Biochemist: The surface our nanobody covers is a mostly helical patch on a DUF4258 domain-containing protein from Cyanophyceae.

The target sequence is: MNQQPDYQVEKTALIKELSLLGIKHTPEKIVRIARQPDGKIVFLEEGNTEAGLQHILENHFDQFTDVGIEPHQIPDAVIAAVTQGRIVGYQGRKKTRLIYEVSFNSKIHYIAVTISNNGYIVGANPRTSP

The starting nanobody is: EVQLVESGGGVVQPGRSLRLSCAASGFPIFLFNMHWVRQAPGKGLEWIGNINVLRKTNYNPSLKSLVTISRDDSTNTLYLQMNSLRAEDTAIYYCARSPSIRSPGNLGYLDSWGKGTLVTVSS

Here is the predicted structure of the unmutated complex.
Amino acid sequence: MNQQPDYQVEKTALIKELSLLGIKHTPEKIVRIARQPDGKIVFLEEGNTEAGLQHILENHFDQFTDVGIEPHQIPDAVIAAVTQGRIVGYQGRKKTRLIYEVSFNSKIHYIAVTISNNGYIVGANPRTSP
Amino acid sequence: EVQLVESGGGVVQPGRSLRLSCAASGFPIFLFNMHWVRQAPGKGLEWIGNINVLRKTNYNPSLKSLVTISRDDSTNTLYLQMNSLRAEDTAIYYCARSPSIRSPGNLGYLDSWGKGTLVTVSS
């Protein structure tokens, strides 16, 4: 993930677009935001125990570490999965958590991600297989 | 730019308590393992403890009963509470961070350090 000034300009523009679209968000708590290939804006907030980055860390940080993704890399890995990854399956009875195959840290990863209808990244977990 | 700035050091009487602060900038503190390390005069670096991304703490066993590490994510600040201070606790106290959670006592994983704050325990 590029941390150069171009990303900060893009982040600011995407956050403004969320506001114009009436999408609930907390701008100062957005850790990462990006546009998917189909045009949908997805965003990861610091969150809480129920959703977002804190929820991902509390439930899955050790699983991410086990596959070579350190906690500080999780935001970039999740964004890479949902913007650059290939959907290879789903997790759960409601099919709401899609499994993405993505290259990260020079390795193929499978990351299951739940994204709400408005683009909020609710949760994510790594997998060892599709 | 990653920066860590310690404060709260000074001269304190034996038996007293002291709380040190570490203001972090350039990164969100809750994504890293945050550590306190000290160096007494003429001695090597001594790891005090850490607080990980889940707010779980690990302490050097020799200091466990005397110290508490906490953090405030809203102010991006790490704290070290020290109790029942003794002359041998005189040291420069540093905060530092590490990206990995797997080796909390291994100083080689600390990738950023503050300049330190001096604590002198003296009558």
């Amino acid at each position: 993930m590029n941390q150069q000034p171009d990303y900060q300009v893009e982040k600011t523009a995407l956050i403004k677009e969320l506001s114009l679209l009436g999408i609930k968000h907390t701008p100062e708590k957005i850790v990462r935001i990006a546009r998917q290939p189909d045009g949908k804006i997805v965003f990861l907030e610091e969150g809480n125990t129920e959703a977002g980055l804190q929820h991902i860390l509390e439930n899955h940080f050790d699983q991410f570490t086990d596959v070579g993704i350190e906690p500080h890399q999780i935001p970039d890995a999740v964004i890479a999965a949902v913007t650059q990854g290939r959907i290879v399956g789903y997790q759960g009875r409601k099919k709401t958590r899609l499994i993405y195959e993505v290259s990260f840290n020079s390795k193929i990863h499978y990351i299951a991600v739940t994204i709400s209808n408005n683009g909020y990244i609710v949760g994510a977990n790594p997998r060892t297989s599709p | 730019e990653v920066q860590l700035v310690e404060s709260g050091g000074g001269v304190v009487q034996p038996g007293r308590s002291l709380r040190l602060s570490c203001a972090a900038s350039g990164f969100p503190i809750f994504l890293f393992n945050m550590h306190w390390v000290r160096q007494a005069p003429g001695k090597g670096l001594e790891w005090i403890g850490n607080i990980n991304v889940l707010r779980k703490t690990n302490y050097n066993p020799s200091l466990k009963s005397l110290v508490t590490i906490s953090r405030d994510d809203s102010t991006n600040t790490l704290y070290l509470q020290m109790n029942s201070l003794r002359a041998e606790d005189t040291a420069i106290y540093y905060c530092a961070r590490s990206p990995s959670i797997r080796s909390p006592g291994n100083l080689g994983y600390l990738d950023s350090w503050g300049k330190g704050t001096l604590v002198t325990v003296s009558s």

What should I know before we compare mutants?

Structural biologist: The patch mixes hydrophobic and acidic side chains. Every structure and binding outcome we discuss is a computed prediction, not a measurement. Numbering is sequential along each chain, with no antibody scheme. Each mutant is made from the best design so far, the baseline, and judged against it. The starting nanobody has no reliable pose on the target.

Biochemist: Rank F32Y with P99F against the baseline: which binds more strongly?

Structural biologist: The baseline is predicted to. The replacements add a hydroxyl in the binder's CDR1 loop and exchange a rigid CDR3 proline for an aromatic ring. Neither design docks convincingly, so contacts cannot explain the result.

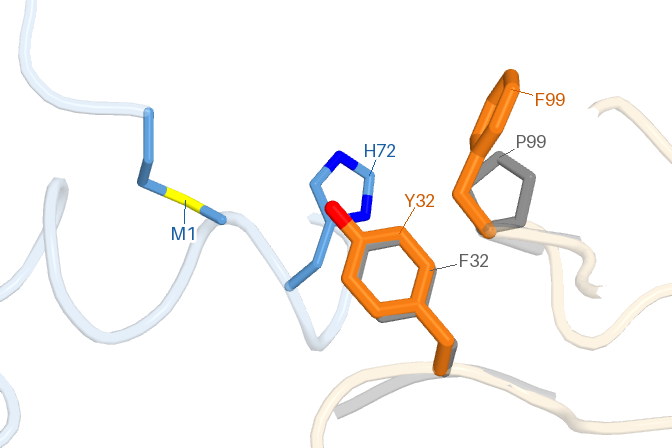
P99F and F32Y with target M1 and H72, showing old side chains in gray, new ones in orange and target residues in blue. These views use one predicted model apiece and draw its polar contacts as dashes; the discussion ignores those that don't recur across predictions.

Biochemist: How does L31K with F32N stack up?

Structural biologist: Behind the baseline in predicted binding. Two hydrophobic CDR1 residues become charged and polar, respectively. That may remove surface suited to burial, but there is no dependable pose to check.

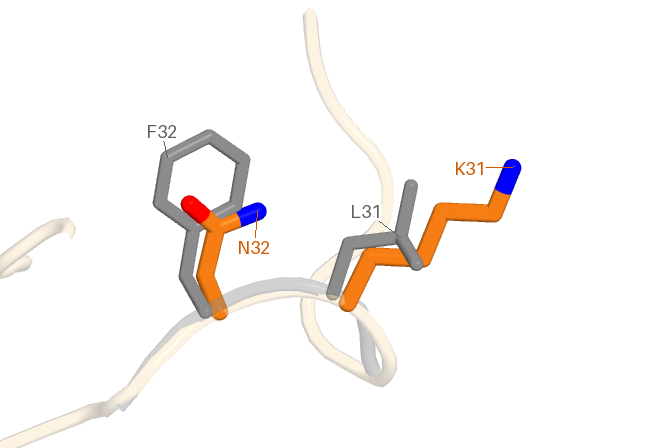
L31K and F32N, with the old binder laid onto the new pose.

Biochemist: Following F30R and L54S, how does the binder compare?

Structural biologist: It is predicted to bind worse. CDR1 trades a ring for a positive charge, and CDR2 a leucine for a small polar serine. The placement remains uncertain, and so does the cause.

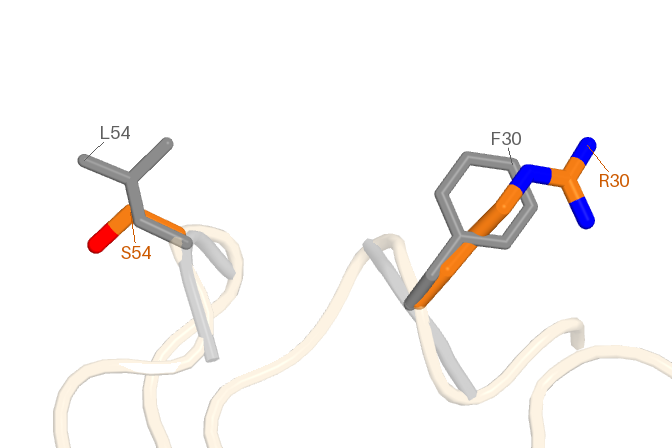
L54S and F30R, with the old binder superimposed on the new pose.

Biochemist: Were the binder to carry F32L and I101L, how would it fare?

Structural biologist: Likely worse, according to the model. Both replacements stay hydrophobic, but CDR1 loses a ring and a CDR3 side chain branches differently. Without a settled pose, I cannot trace either effect.

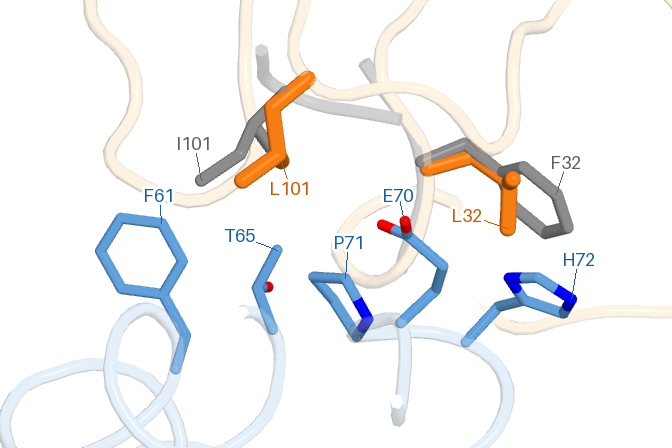
I101L and F32L with target F61, T65, E70, P71 and H72.

Biochemist: True or false: F30K with L31Y weakens binding.

Structural biologist: True, as predicted. These CDR1 neighbours become a flexible cation and a bulky aromatic. The binder still finds no clear position, and their effects cannot be separated.

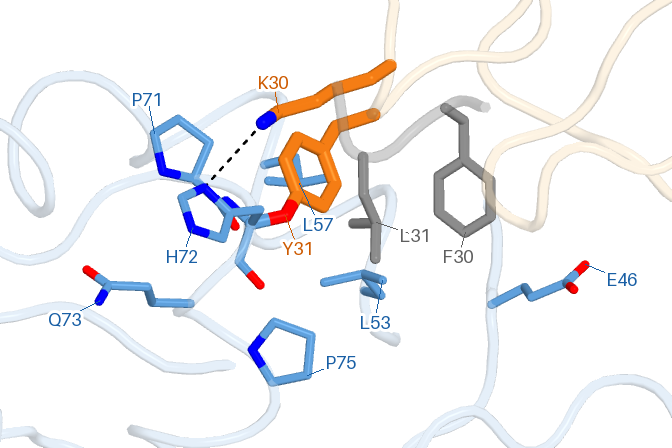
L31Y and F30K with target residues including E46, L53, L57 and H72.

Biochemist: What would you expect F30K with L54H to do?

Structural biologist: I would expect weaker binding. The same lysine now accompanies a more polar residue in CDR2. There are again no trustworthy contacts to interpret, and the starting design remains the baseline.

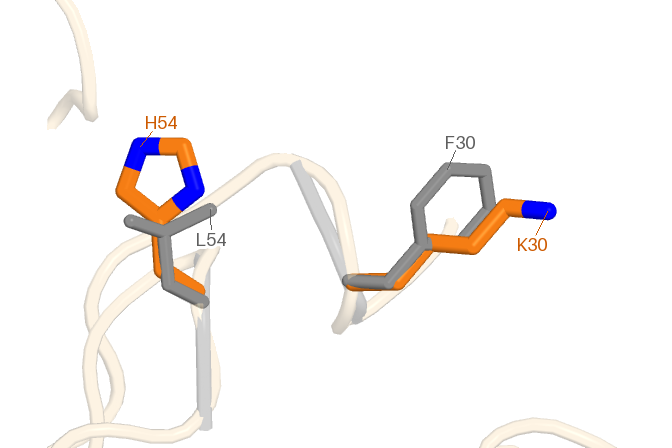
L54H and F30K, with the old binder laid onto the new pose.

Biochemist: Which binds more strongly, F32W or the baseline?

Structural biologist: The mutant appears stronger in the prediction. With phenylalanine there is no reliable pose; with tryptophan there is one, and this CDR1 side chain rests against target H72. The larger indole plausibly offers the histidine ring a broader surface. F32W is carried forward.

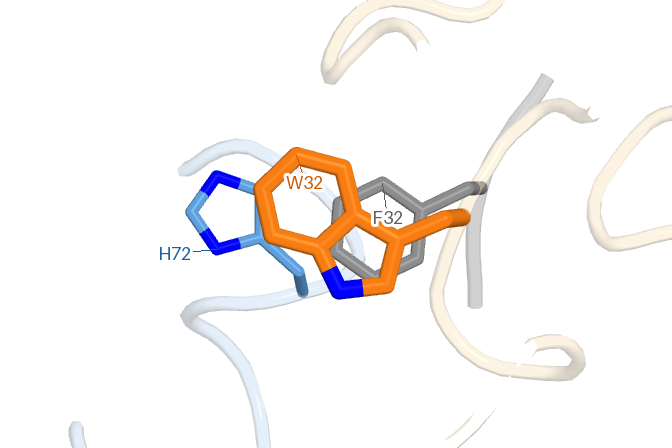
F32W with target H72.

Biochemist: Where does N52R with Y109A stand against that baseline?

Structural biologist: Ahead, by prediction. In CDR2, N52 has no lasting contact, whereas R52 just grazes target F61. CDR3 position 109 has no persistent partner before or after. Elsewhere, binder F30 leaves target V31 and gains target L57, while binder L31 exchanges target P75 for L53 and L57. CDR1 may therefore sit better on the hydrophobic helix surface, though neither replacement can take sole credit. Both are kept.

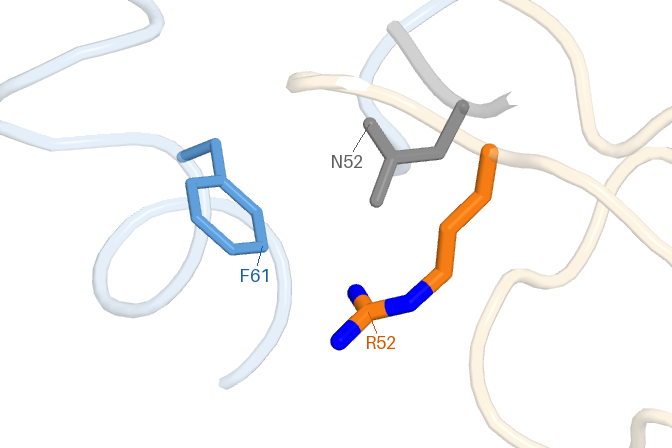
N52R with target F61.

Biochemist: After I101R, how does binding compare?

Structural biologist: It is computed to be worse. In CDR3, I101 lies against target F61, T65 and P71, and its backbone hydrogen-bonds to target E70. Arginine only leans on E70. The pose shifts, and despite new CDR1 contacts, binder L31 loses its backbone hydrogen bond with target H72. Binder L54 and P99 also leave target E58 and H72, respectively. A charged side chain seems a poor match for this largely nonpolar spot, even with an acid nearby.

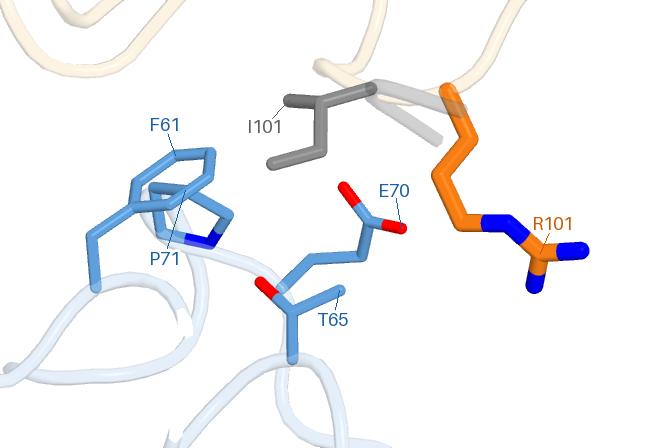
I101R with target F61, T65, E70 and P71.

Biochemist: And how would the binder fare with I101L alone?

Structural biologist: Far worse, the model suggests. Leucine still touches target F61 and P71 but loses T65 and the hydrogen bond to E70. Neighbouring binder R102 loses T65 too, along with its hydrogen bond to the target D62 backbone, while binder F30 gains target E46. I infer that hydrophobicity is not enough: isoleucine, branching close to the backbone, may position this stretch of CDR3.

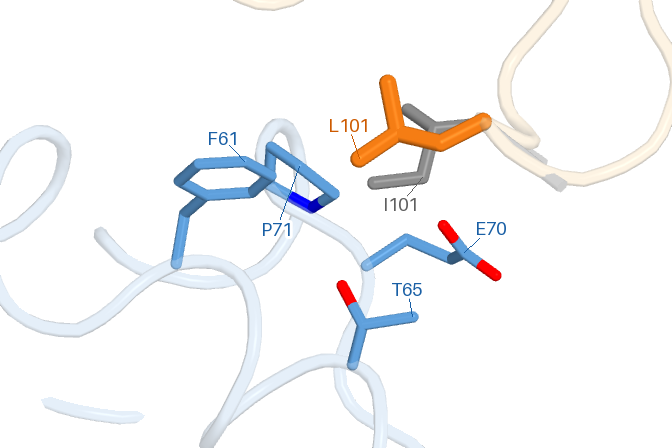
I101L with target F61, T65, E70 and P71.

Biochemist: True or false: L31F with L107F makes a weaker binder.

Structural biologist: True, with a large predicted loss. Binder L31 nestles among target L53, L57 and H72 and shares a backbone hydrogen bond with H72, while L107 in CDR3 has no regular contact. The mutant has no credible pose. A ring may fit badly at position 31, although L107F could also disturb its own loop.

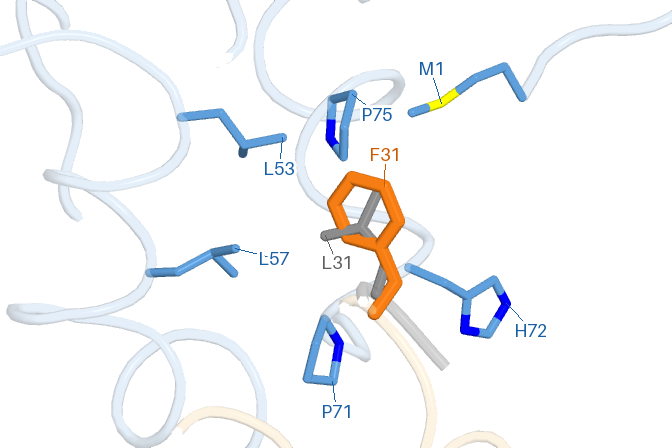
L31F with target residues including L53, L57, H72 and P75.

Biochemist: What, if anything, should W32D with R97F do to binding?

Structural biologist: It is expected to weaken it greatly. Aspartate removes the indole that meets target H72, and the binder can no longer be placed reliably. A small anion seems ill suited to this acidic surface. Binder R97, at the base of CDR3, has no stable target contact, but replacing it might alter the loop's support.

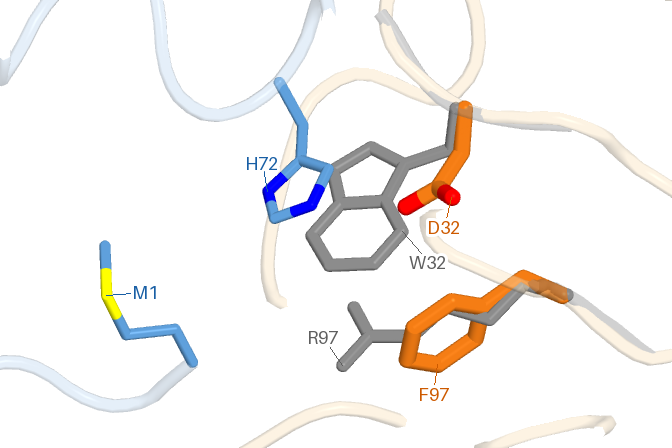
W32D and R97F with target M1 and H72, the mutant laid onto the earlier design's pose.

Biochemist: Rank W32L with R52N against the baseline.

Structural biologist: The baseline is predicted to bind far more strongly. The mutant gives up the tryptophan against target H72 and the arginine brushing target F61, and its pose becomes uncertain. That fits a need for a broad ring at position 32, without isolating it.

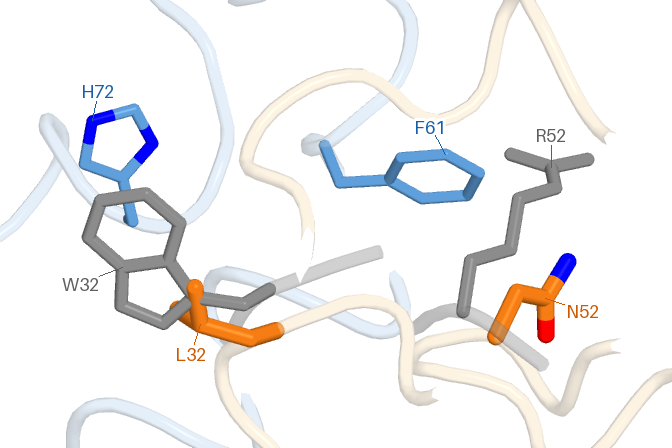
W32L and R52N with target F61 and H72.

Biochemist: How does R102Y stack up?

Structural biologist: Far behind in modelled binding. In CDR3, R102 forms salt bridges with target D62 and D66, hydrogen-bonds to the D62 backbone and lies along T65. Tyrosine maintains none of this. The binder shifts, picking up contacts with target E46, P71 and F61 but losing others, including the backbone bond to H72. A neutral ring apparently cannot replace a long cation between these aspartates.

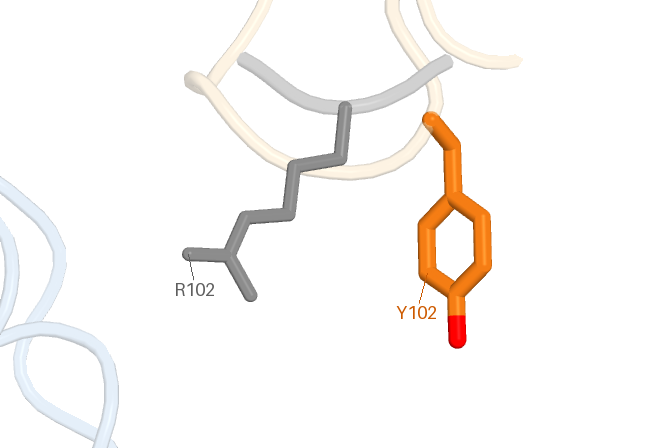
R102Y, with the old binder superimposed on the new pose.

Biochemist: Following F30K and N33S, how does the binder compare?

Structural biologist: It is predicted to bind better. Binder F30 rests on target L53 and L57, whereas K30 forms a salt bridge with target E46. Position 33, also in CDR1, has no lasting contact either way. Binder L31 regains target P75, while binder S100 loses a hydrogen bond to target E70. The charge pairing may help, but F30K also appears in two losing mutants, so any benefit probably depends on the surrounding sequence. Both replacements join the baseline.

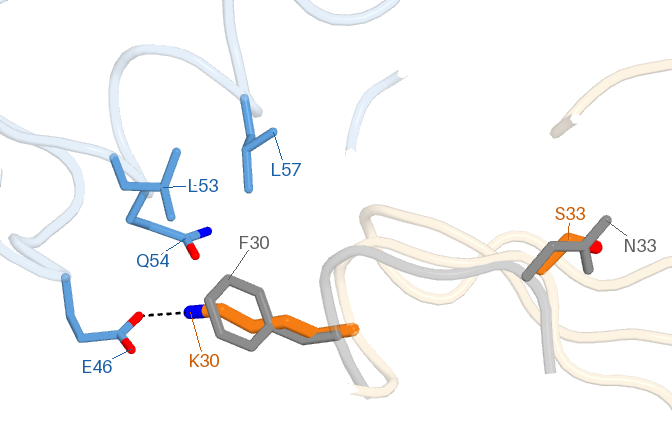
F30K and N33S with target E46, L53, Q54 and L57.

Biochemist: True or false: L31N weakens binding.

Structural biologist: True, and the computed drop is large. The leucine touches target L53, L57, H72 and P75, with its backbone bonded to that of H72. With asparagine, no convincing pose remains. Since the two are similar in size, the likely problem is putting a polar amide into a hydrophobic site.

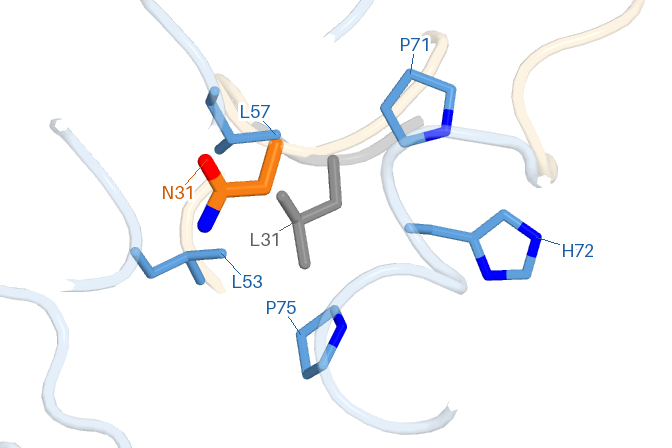
L31N with target L53, L57, P71, H72 and P75.

Biochemist: Were the binder to carry W32L and S100H, how would it fare?

Structural biologist: Much worse, the prediction says. In the baseline, W32 meets target H72, and S100 in CDR3 only skims target E70. The mutant has no dependable placement. Histidine might crowd the interface, but every mutant with leucine at position 32 falls behind, which points toward the missing ring.

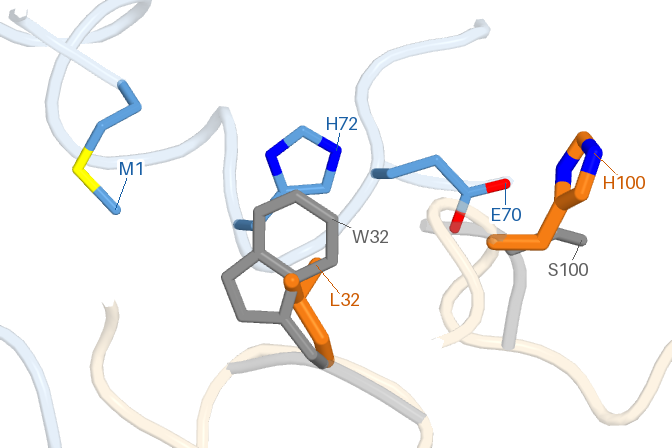
S100H and W32L with target M1, E70 and H72, the mutant laid onto the earlier design's pose.

Biochemist: What would you expect from K30L with R52N?

Structural biologist: I would expect much weaker binding. Binder L30 still touches target E46 but cannot form a salt bridge. Binder R52 by now rests against target F61, and asparagine loses that contact. Binder V53 also leaves F61, and binder L31 loses target L57 and the backbone bond to H72. Both loops seem to loosen, though I cannot divide the blame between the replacements.

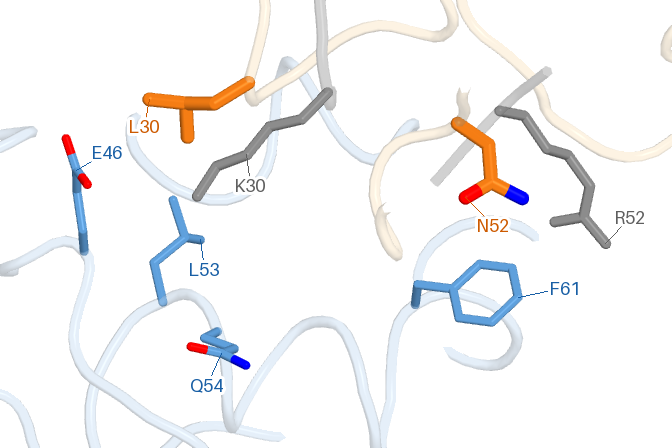
K30L and R52N with target E46, L53, Q54 and F61.

Biochemist: Which design is best overall?

Structural biologist: The one carrying F30K, F32W, N33S, N52R and Y109A. Its predicted binding is far better than the starting nanobody's, and its interface is modelled with confidence.

Its sequence is: EVQLVESGGGVVQPGRSLRLSCAASGFPIKLWSMHWVRQAPGKGLEWIGNIRVLRKTNYNPSLKSLVTISRDDSTNTLYLQMNSLRAEDTAIYYCARSPSIRSPGNLGALDSWGKGTLVTVSS

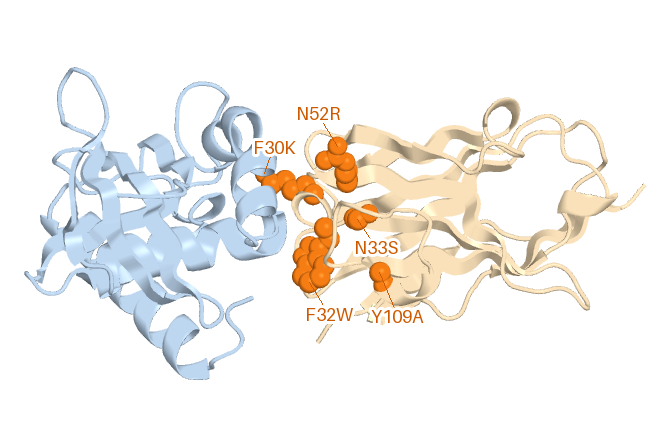
The whole final complex, with the target pale blue, the binder pale orange and side chains that differ from the start as orange spheres.

Biochemist: So what does this target want from a binder?

Structural biologist: The predictions favor a closely fitted hydrophobic centre flanked by positive charges. In CDR1, that means leucine at 31 against target L53, L57, H72 and P75, with a backbone hydrogen bond to H72, and tryptophan at 32 against the same histidine. In CDR3, it means isoleucine at 101 on target F61, T65 and P71, with binder P99 also meeting H72. CDR2 gathers R52, V53 and L54 around target F61. For the charges, the models favor arginine at 102 facing target D62 and D66 and, less certainly because it never changes alone, lysine at 30 facing target E46.

They argue against removing those charges, shrinking the ring at 32, or putting polar side chains at 31 or 101, and probably against aromatics at 31. Shape deserves as much care as polarity: at 101, even leucine for isoleucine brings a large predicted loss.